The target is a (S)-ureidoglycine aminohydrolase cupin domain-containing protein from Burkholderiales.

Target sequence: MVRRPLPFHTAATAAEPGGPAPERRLRGDPRFETLNHYTDPSGQFFSGVWSGGIGAWRVVYADHEEEFCQLLEGEVQLTDADGAQTRLKAGDAFVVPGGYQGVWENLTPVKKLYAIMILKETP

Starting nanobody (VHH) binder, numbered sequentially like the target: QVQLQESGGGLVQPGGSLRLSCAASGFTFSTSNMYWVRQAPEKGLEWVSTIQGNRGDTWYKESVKGRFTVSRDNAKNTLYLQMNSLKPEDAAQYYCATLLPDDDNRFRRYRGQGTQVTVSS

Structure prediction before any mutation:
Amino acid sequence: MVRRPLPFHTAATAAEPGGPAPERRLRGDPRFETLNHYTDPSGQFFSGVWSGGIGAWRVVYADHEEEFCQLLEGEVQLTDADGAQTRLKAGDAFVVPGGYQGVWENLTPVKKLYAIMILKETP
Amino acid sequence: QVQLQESGGGLVQPGGSLRLSCAASGFTFSTSNMYWVRQAPEKGLEWVSTIQGNRGDTWYKESVKGRFTVSRDNAKNTLYLQMNSLKPEDAAQYYCATLLPDDDNRFRRYRGQGTQVTVSS
Repeated sequence: MVRRPLPFHTAATAAEPGGPAPERRLRGDPRFETLNHYTDPSGQFFSGVWSGGIGAWRVVYADHEEEFCQLLEGEVQLTDADGAQTRLKAGDAFVVPGGYQGVWENLTPVKKLYAIMILKETP
Repeated sequence: QVQLQESGGGLVQPGGSLRLSCAASGFTFSTSNMYWVRQAPEKGLEWVSTIQGNRGDTWYKESVKGRFTVSRDNAKNTLYLQMNSLKPEDAAQYYCATLLPDDDNRFRRYRGQGTQVTVSS
């Protein structure tokens, strides 16, 4: 079988709605939309586009979970467990590493390109 | 809510064939990757096959290549596994599975209750 690249613009991806669980929500009532364009055959690598409304919520990344992000639109502030803050805007790329705990805040509506790795798990 | 229901398991002789089905609901089946995994008694969960939702590309565990065929019918929201030339080592509980984003864009695994495949002479 010939393997081929998957341009996201050709993917027939259904949008999945979401939002932070009520117990993790800190500000606002942000609504999320995930277009997960590709998951590899092992179920460990995911890539696509996520959108979220204005708000803030707690995030907890498992030790075996890594996320690459590039913001396409908007502005985000991450507050780490010790209170340190990082502000990111459209065009910026960053990694949220495994084990990260903090607060994710969308200061505007946000759209991000993502790639997620979930290590050593069977689907 | 996401639901996956496997069927089609049974008892078969070595060299025989079975066709498993998985009825899916509660998510957009036609664009979701679907997986077959299996678990033999006192063994860990083992990946068997994947079929992609977009272009329908397929992948197989090496030990089943040429014997098993995964397919889908998007109009019926149904995943299939045609298992030919069955061997005793294929005996297991077979599950269909998918991975969907949860509330905050982290992915959750969904598996059904499974269907038992027994291979005995």

All structures and outcomes here are computed, not measured in an experiment.

## Variant 1: Ala97

Q: What does tyrosine in place of Ala97 do in the binder's CDR3?

A: Predicted binding is essentially unchanged, and the starting design remains the running best. Alanine only grazes target Pro123 and tyrosine only grazes target Ser42, so the added ring seems to find little to grip.

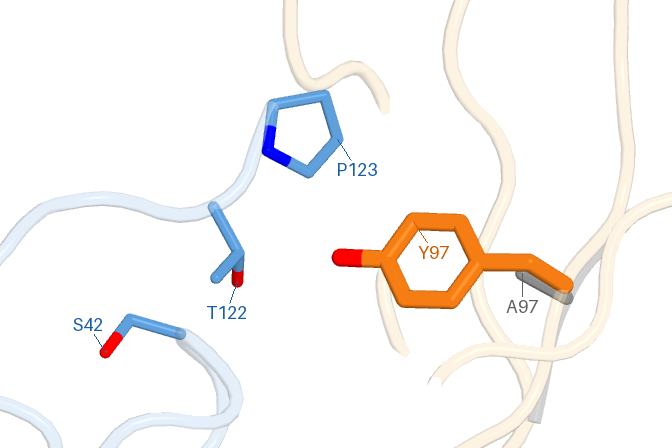
Tyrosine in place of Ala97, with the old side chain gray, the new one orange and target Ser42, Thr122 and Pro123 blue. These views use one predicted model apiece and draw its polar contacts as dashes; some don't hold up in repeat predictions, and the text doesn't count them.

## Variant 2: Trp59

Q: How does glycine in place of Trp59, in CDR2, fare?

A: It is computed to be about neutral and is not kept. Packing against target Arg3 and Pro41 disappears, but binder Gln52 gains a hydrogen bond to the backbone of target Thr39, which may compensate.

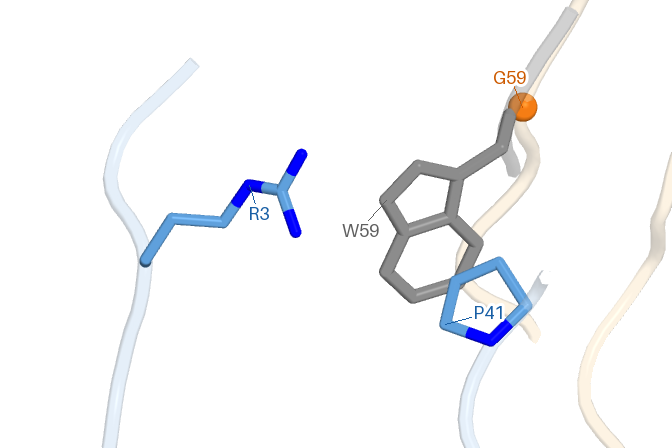
Glycine in place of Trp59, near target Arg3 and Pro41.

## Variant 3: Tyr35

Q: What happens with asparagine in place of Tyr35, in CDR1?

A: Predicted binding is weaker. Tyrosine hydrogen-bonds to the backbone of target Asp40 and rests against target Pro123. Asparagine may be too short to do either, though this variant has no reliable modelled complex to inspect.

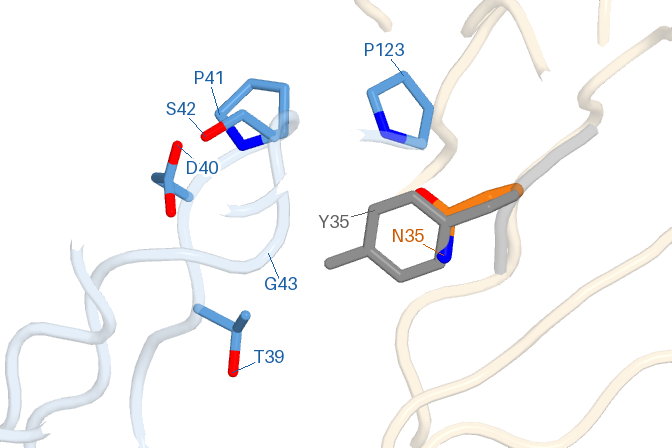
Asparagine in place of Tyr35, near target Asp40 and Pro123.

## Variant 4: Arg106

Q: What about histidine in place of Arg106, in CDR3?

A: This replacement is predicted to impair binding. Arginine hydrogen-bonds to the backbone of target Val60 and lies against target Glu65. The variant's placement is uncertain, but a shorter, mostly uncharged histidine plausibly suits that acidic neighbor less well.

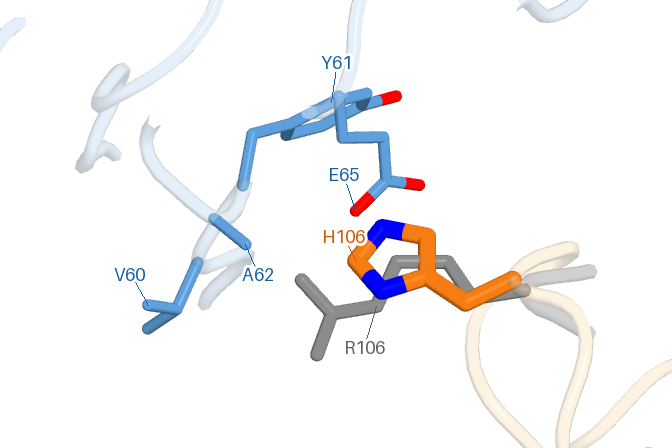
Histidine in place of Arg106, near target Val60 and Glu65.

## Variant 5: Thr58

Q: What is the effect of leucine in place of Thr58, in CDR2?

A: Predicted binding stays about level, and threonine is retained. The hydrogen bond to target Arg3 uses the binder's backbone, which probably explains why it survives a new side chain. Binder Thr31 loses contact with target Thr13 at no evident cost.

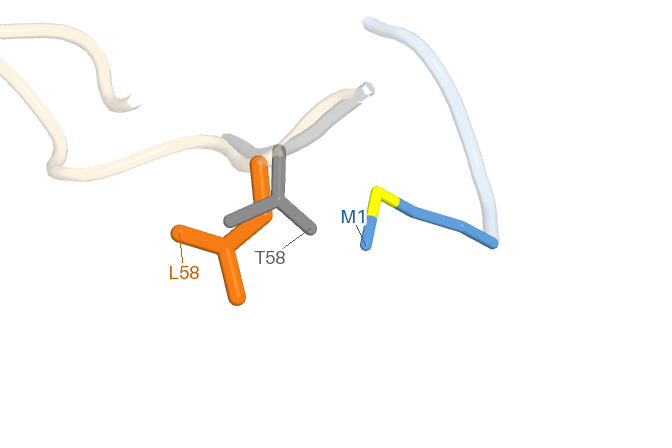
Leucine in place of Thr58, near target Met1.

## Variant 6: Tyr35

Q: How does arginine in place of Tyr35 compare with the running best?

A: It is computed to be unfavorable, and no dependable binding arrangement emerges. Arginine has the reach that asparagine lacks, so tyrosine's fit beside target Asp40 and Pro123 probably depends on its flat, neutral ring as well as its length.

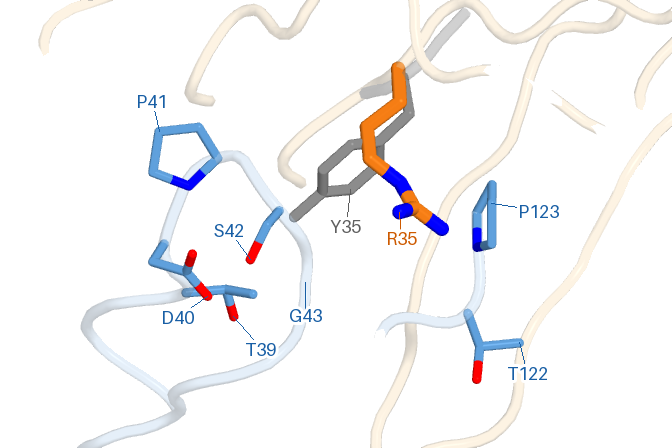
Arginine in place of Tyr35, near target Asp40, Ser42 and Pro123.

## Variant 7: Gln52, Ala97 and Leu99

Q: What comes of combining phenylalanine in place of Gln52 in CDR2 with tyrosine in place of Ala97 and valine in place of Leu99 in CDR3?

A: Predicted binding is much stronger, and this variant becomes the running best. Where glutamine only brushed target Tyr38 and Thr39, phenylalanine lies against target Pro41, whose ring makes a good partner for an aromatic face. Tyrosine exchanges alanine's faint touch on target Pro123 for packing against target Lys120. Valine keeps leucine's contact with target Phe46 but not with Gly43.

The binder also shifts. Its framework residues Val37 and Leu45 meet target Lys120, and its Tyr35 meets target Ser42, while its Thr28, Thr31 and Asn33 let go of target Ala14, Thr13 and Thr39. This variant alone cannot divide the credit among the replacements.

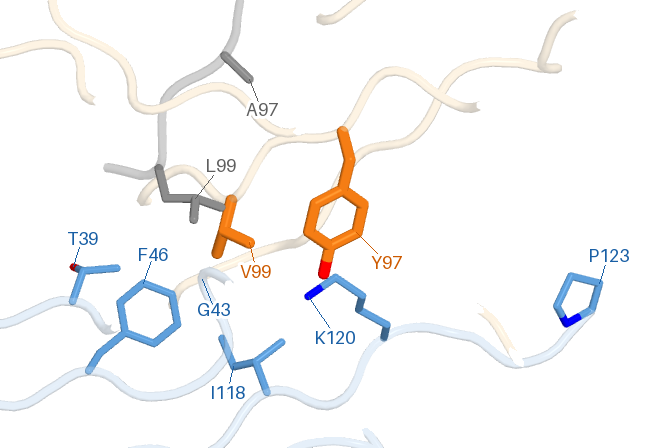
Valine in place of Leu99 and tyrosine in place of Ala97, near target Phe46, Ile118 and Lys120.

## Variant 8: Tyr97

Q: What does alanine in place of Tyr97 do to the new running best?

A: The reversal is predicted to impair binding. Alanine settles against target Pro123, and target Lys120 loses its packing with binder positions 37, 45 and 97. Tyrosine probably completes a cradle for the lysine's hydrocarbon chain. Since it made no difference in variant 1, its value appears to depend on the accompanying replacements.

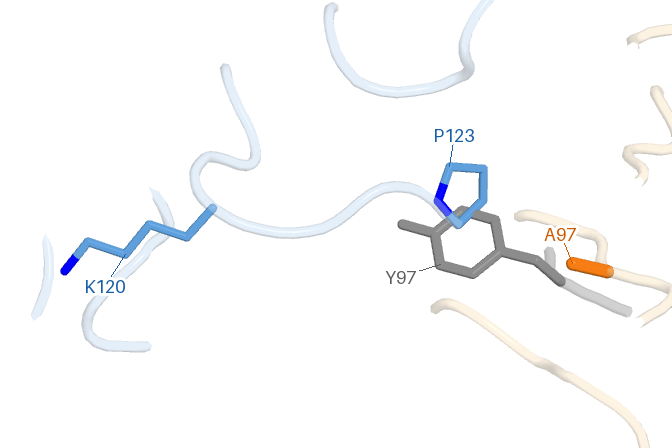
Alanine in place of Tyr97, near target Lys120 and Pro123.

## Variant 9: Phe52

Q: And glycine in place of Phe52?

A: Predicted binding is far weaker. Glycine has no side chain to cover target Pro41, and the binder shifts, parting its Val37 and Leu45 from target Lys120 and its Trp47 from target Ser42. Contacts gained with target Thr34, Thr39 and Trp50 do not make up the loss. The phenyl ring seems to help set the whole binder's orientation.

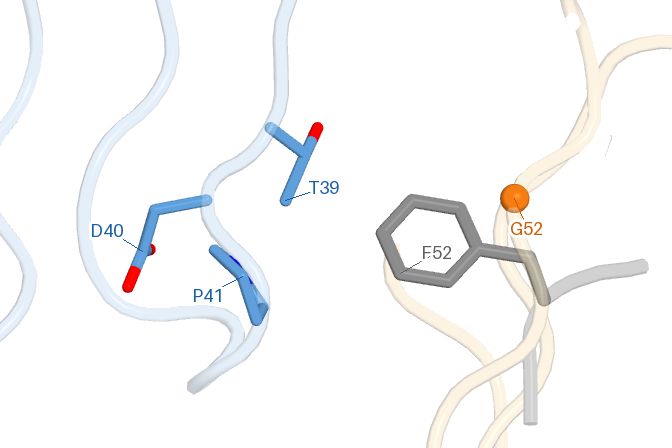
Glycine in place of Phe52, near target Thr39, Asp40 and Pro41.

## Variant 10: Phe107

Q: How does threonine in place of Phe107, in CDR3, turn out?

A: It is computed to be strongly unfavorable. Phenylalanine occupies a largely hydrophobic patch formed by target Asn36, Phe46, Tyr114, Ile116 and Ile118. A small, polar threonine probably cannot cover that surface, and the binder can no longer be placed reliably.

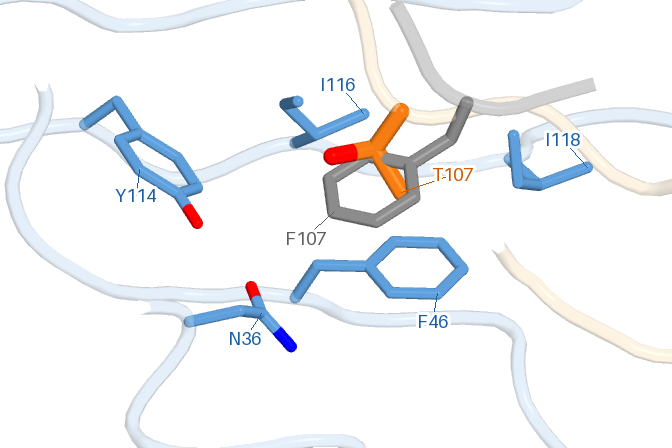
Threonine in place of Phe107, near target Phe46, Tyr114, Ile116 and Ile118.

## Variant 11: Arg106

Q: What follows from glycine in place of Arg106?

A: Predicted binding weakens. In the running best, arginine lies against target Tyr61 and forms salt bridges with target Glu65 and Glu67. Glycine merely skims target Glu65 and Ile116. Together with the histidine result, this suggests that the acidic pair favors a long, positively charged partner.

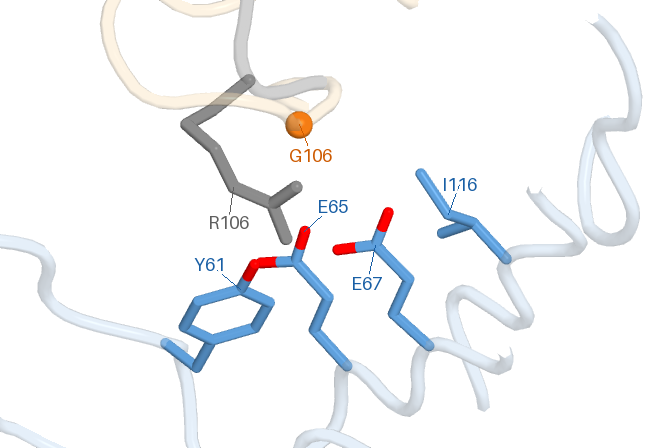
Glycine in place of Arg106, near target Tyr61, Glu65 and Glu67.

## Variant 12: Asp104

Q: What does glutamate in place of Asp104 do in CDR3?

A: It is predicted to improve binding and joins the running best. Both acids form a salt bridge with target Arg24 and touch target Pro20. Glutamate trades aspartate's contacts with target Gly19 and Phe32 for packing against target Ala21 and a hydrogen bond to its backbone. The extra methylene may let it fit this loop better while keeping the charge pair. Next door, binder Asn105 gains contacts with target Pro17 and Trp50, although binder Phe107 loses target Tyr114.

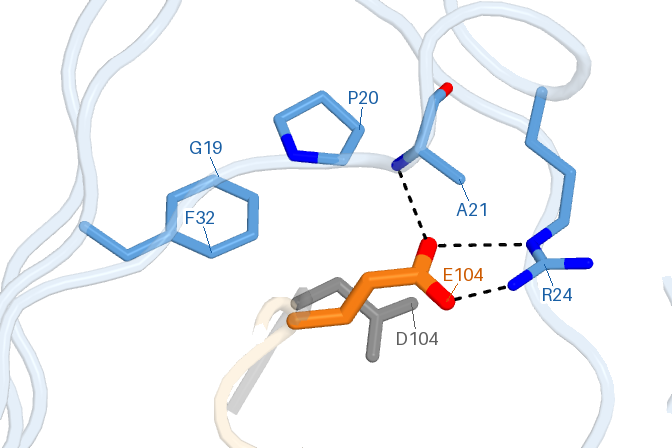
Glutamate in place of Asp104, near target Pro20, Ala21 and Arg24.

## Variant 13: Tyr35

Q: What happens with proline in place of Tyr35?

A: Predicted binding is much weaker, with no trustworthy model of the complex. Tyrosine at this stage rests on target Ser42 and Gly43. Proline removes the aromatic ring and, lacking a backbone amide hydrogen, may also disturb the binder's own strand.

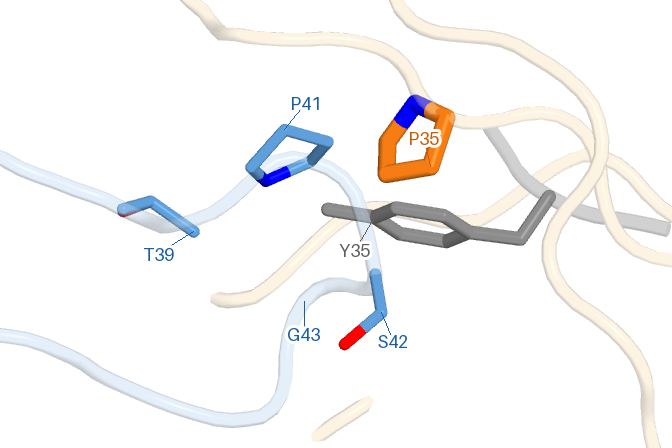
Proline in place of Tyr35, near target Ser42 and Gly43.

## Variant 14: Phe52

Q: How does tryptophan in place of Phe52 fare?

A: This replacement is predicted to impair binding severely, and the binder's position becomes uncertain. The larger ring may not fit where phenylalanine meets target Pro41. With glycine also faring badly, the site appears selective for size.

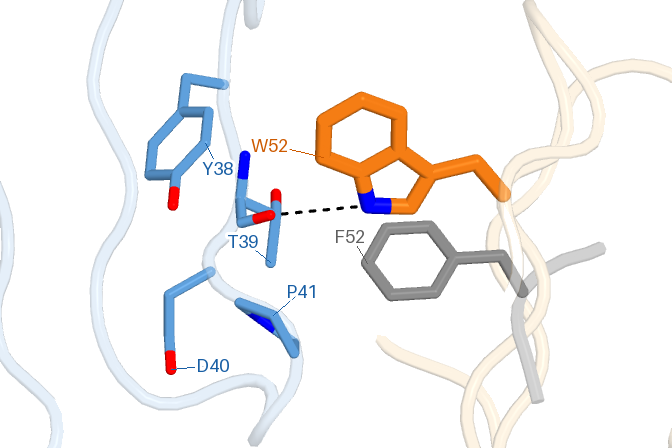
Tryptophan in place of Phe52, near target Tyr38, Thr39 and Pro41.

## Variant 15: Arg109

Q: What about histidine in place of Arg109, in CDR3?

A: It is computed to be unfavorable. Arginine lies along target His64 and Ile118 and hydrogen-bonds to target His64 and the backbone of target Leu119. Histidine keeps only the Ile118 contact, probably because it cannot reach the hydrogen-bond partners.

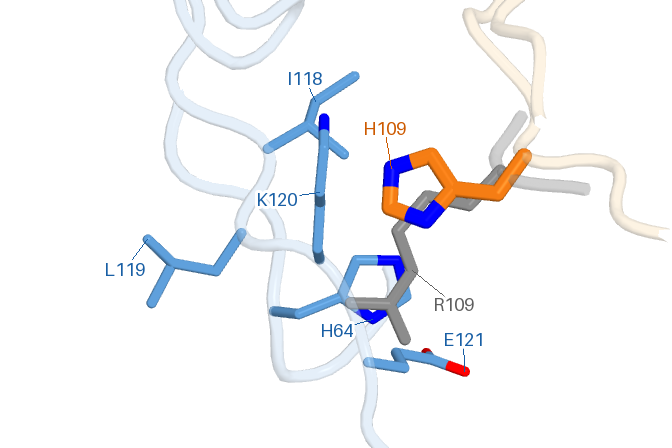
Histidine in place of Arg109, near target His64, Ile118 and Leu119.

## Variant 16: Trp59

Q: What is the effect of tyrosine in place of Trp59?

A: Predicted binding is stronger, and the replacement is carried forward. Tryptophan touches target Met1, Arg3 and Pro41, whereas tyrosine keeps only Pro41. Elsewhere, binder Val99 gains target Ile118 and binder Asn105 loses target Trp50. A smaller ring may let the binder seat more comfortably, but the contacts do not clearly explain the gain.

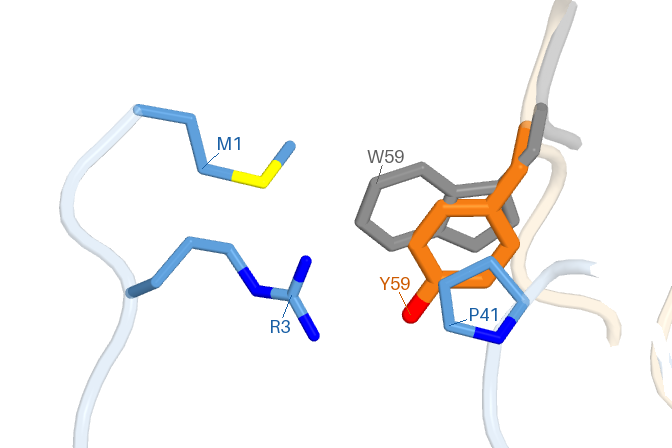
Tyrosine in place of Trp59, near target Met1, Arg3 and Pro41.

## Variant 17: Asn54, Tyr97 and Asn105

Q: What comes of combining lysine in place of Asn54 in CDR2 with alanine in place of Tyr97 and glycine in place of Asn105 in CDR3?

A: The combination is computed to be unfavorable. Binder position 54 has no lasting target contact with either side chain. Target Lys120 loses its packing with binder Tyr97, Val37 and Leu45. Glycine gives up asparagine's hydrogen bonds to target Thr34 and the Pro17 backbone, along with packing against target Phe32. Either set of losses could contribute, and this variant does not separate them.

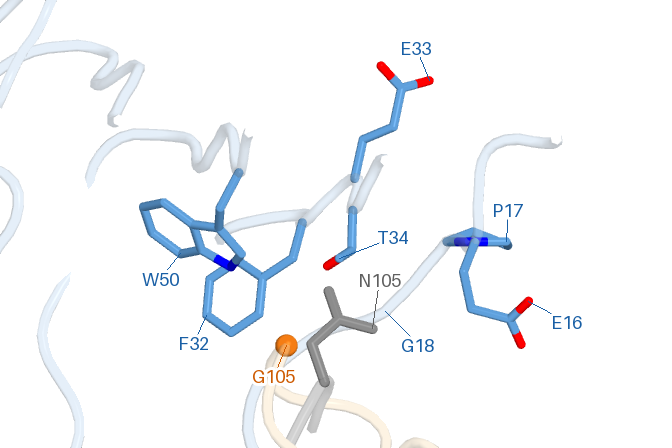
Glycine in place of Asn105, near target Pro17, Phe32 and Thr34.

## Variant 18: Tyr97

Q: What does alanine in place of Tyr97 do to this running best on its own?

A: Predicted binding is weaker. Alanine makes no stable contact, and binder Val37, Leu45 and Trp47 all lose target Lys120. As in variant 8, tyrosine appears to hold the framework against that lysine. Its removal could account for the result of variant 17, leaving the effects at positions 54 and 105 unresolved.

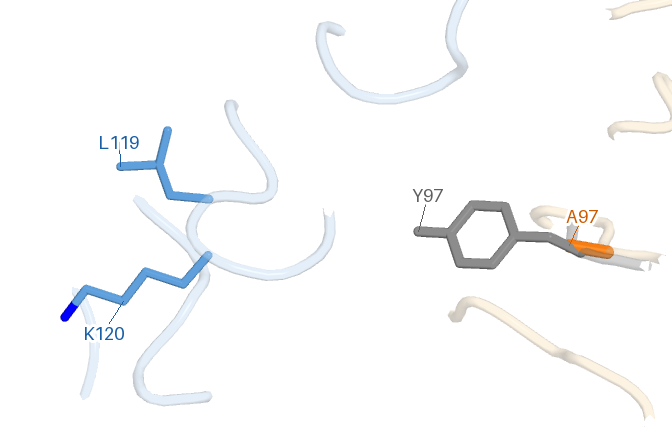
Alanine in place of Tyr97, near target Leu119 and Lys120.

## The overall best

Variant 16 ranks highest, with predicted binding far stronger than that of the starting design. It carries phenylalanine in place of Gln52, tyrosine in place of Trp59, tyrosine in place of Ala97, valine in place of Leu99 and glutamate in place of Asp104.

Its sequence: QVQLQESGGGLVQPGGSLRLSCAASGFTFSTSNMYWVRQAPEKGLEWVSTIFGNRGDTYYKESVKGRFTVSRDNAKNTLYLQMNSLKPEDAAQYYCYTVLPDDENRFRRYRGQGTQVTVSS

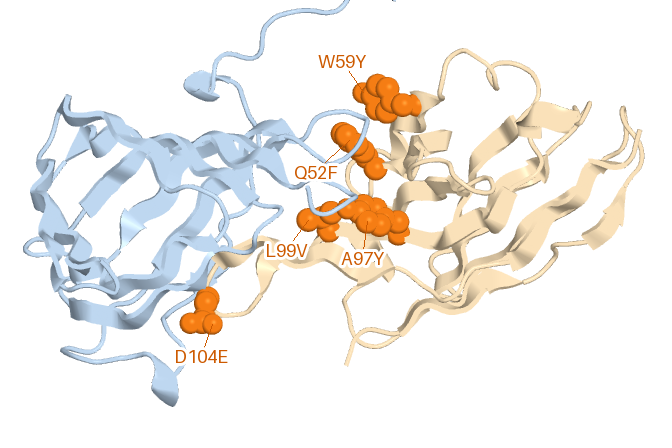
The whole final complex, with the target pale blue, the binder pale orange and the side chains that differ from the start as orange spheres.

## What this target wants from a binder

Around the target's Pro41 to Gly43 loop, the predictions favor single aromatic rings on the binder: Tyr35, Phe52 and Tyr59. With Phe52 and Val99 present, they also favor binder Tyr97, which joins framework Val37, Leu45 and Trp47 around target Lys120.

In CDR3, they favor hydrophobic Phe107 against target Phe46, Ile116 and Ile118, flanked by long, charged side chains. Binder Glu104 pairs with target Arg24, binder Arg106 pairs with target Glu65 and Glu67, and binder Arg109 hydrogen-bonds to target His64 and the backbone around target Leu119. Binder Val99 and Asn105 also sit in the interface, but neither is tested alone.

The predictions argue against asparagine, arginine or proline at binder position 35, glycine or tryptophan at 52, alanine at 97 in this setting, threonine at 107, and trading either of those arginines for a shorter, largely uncharged residue. The heaviest computed penalties come from proline at 35 and from the replacements tried at Phe52 and Phe107.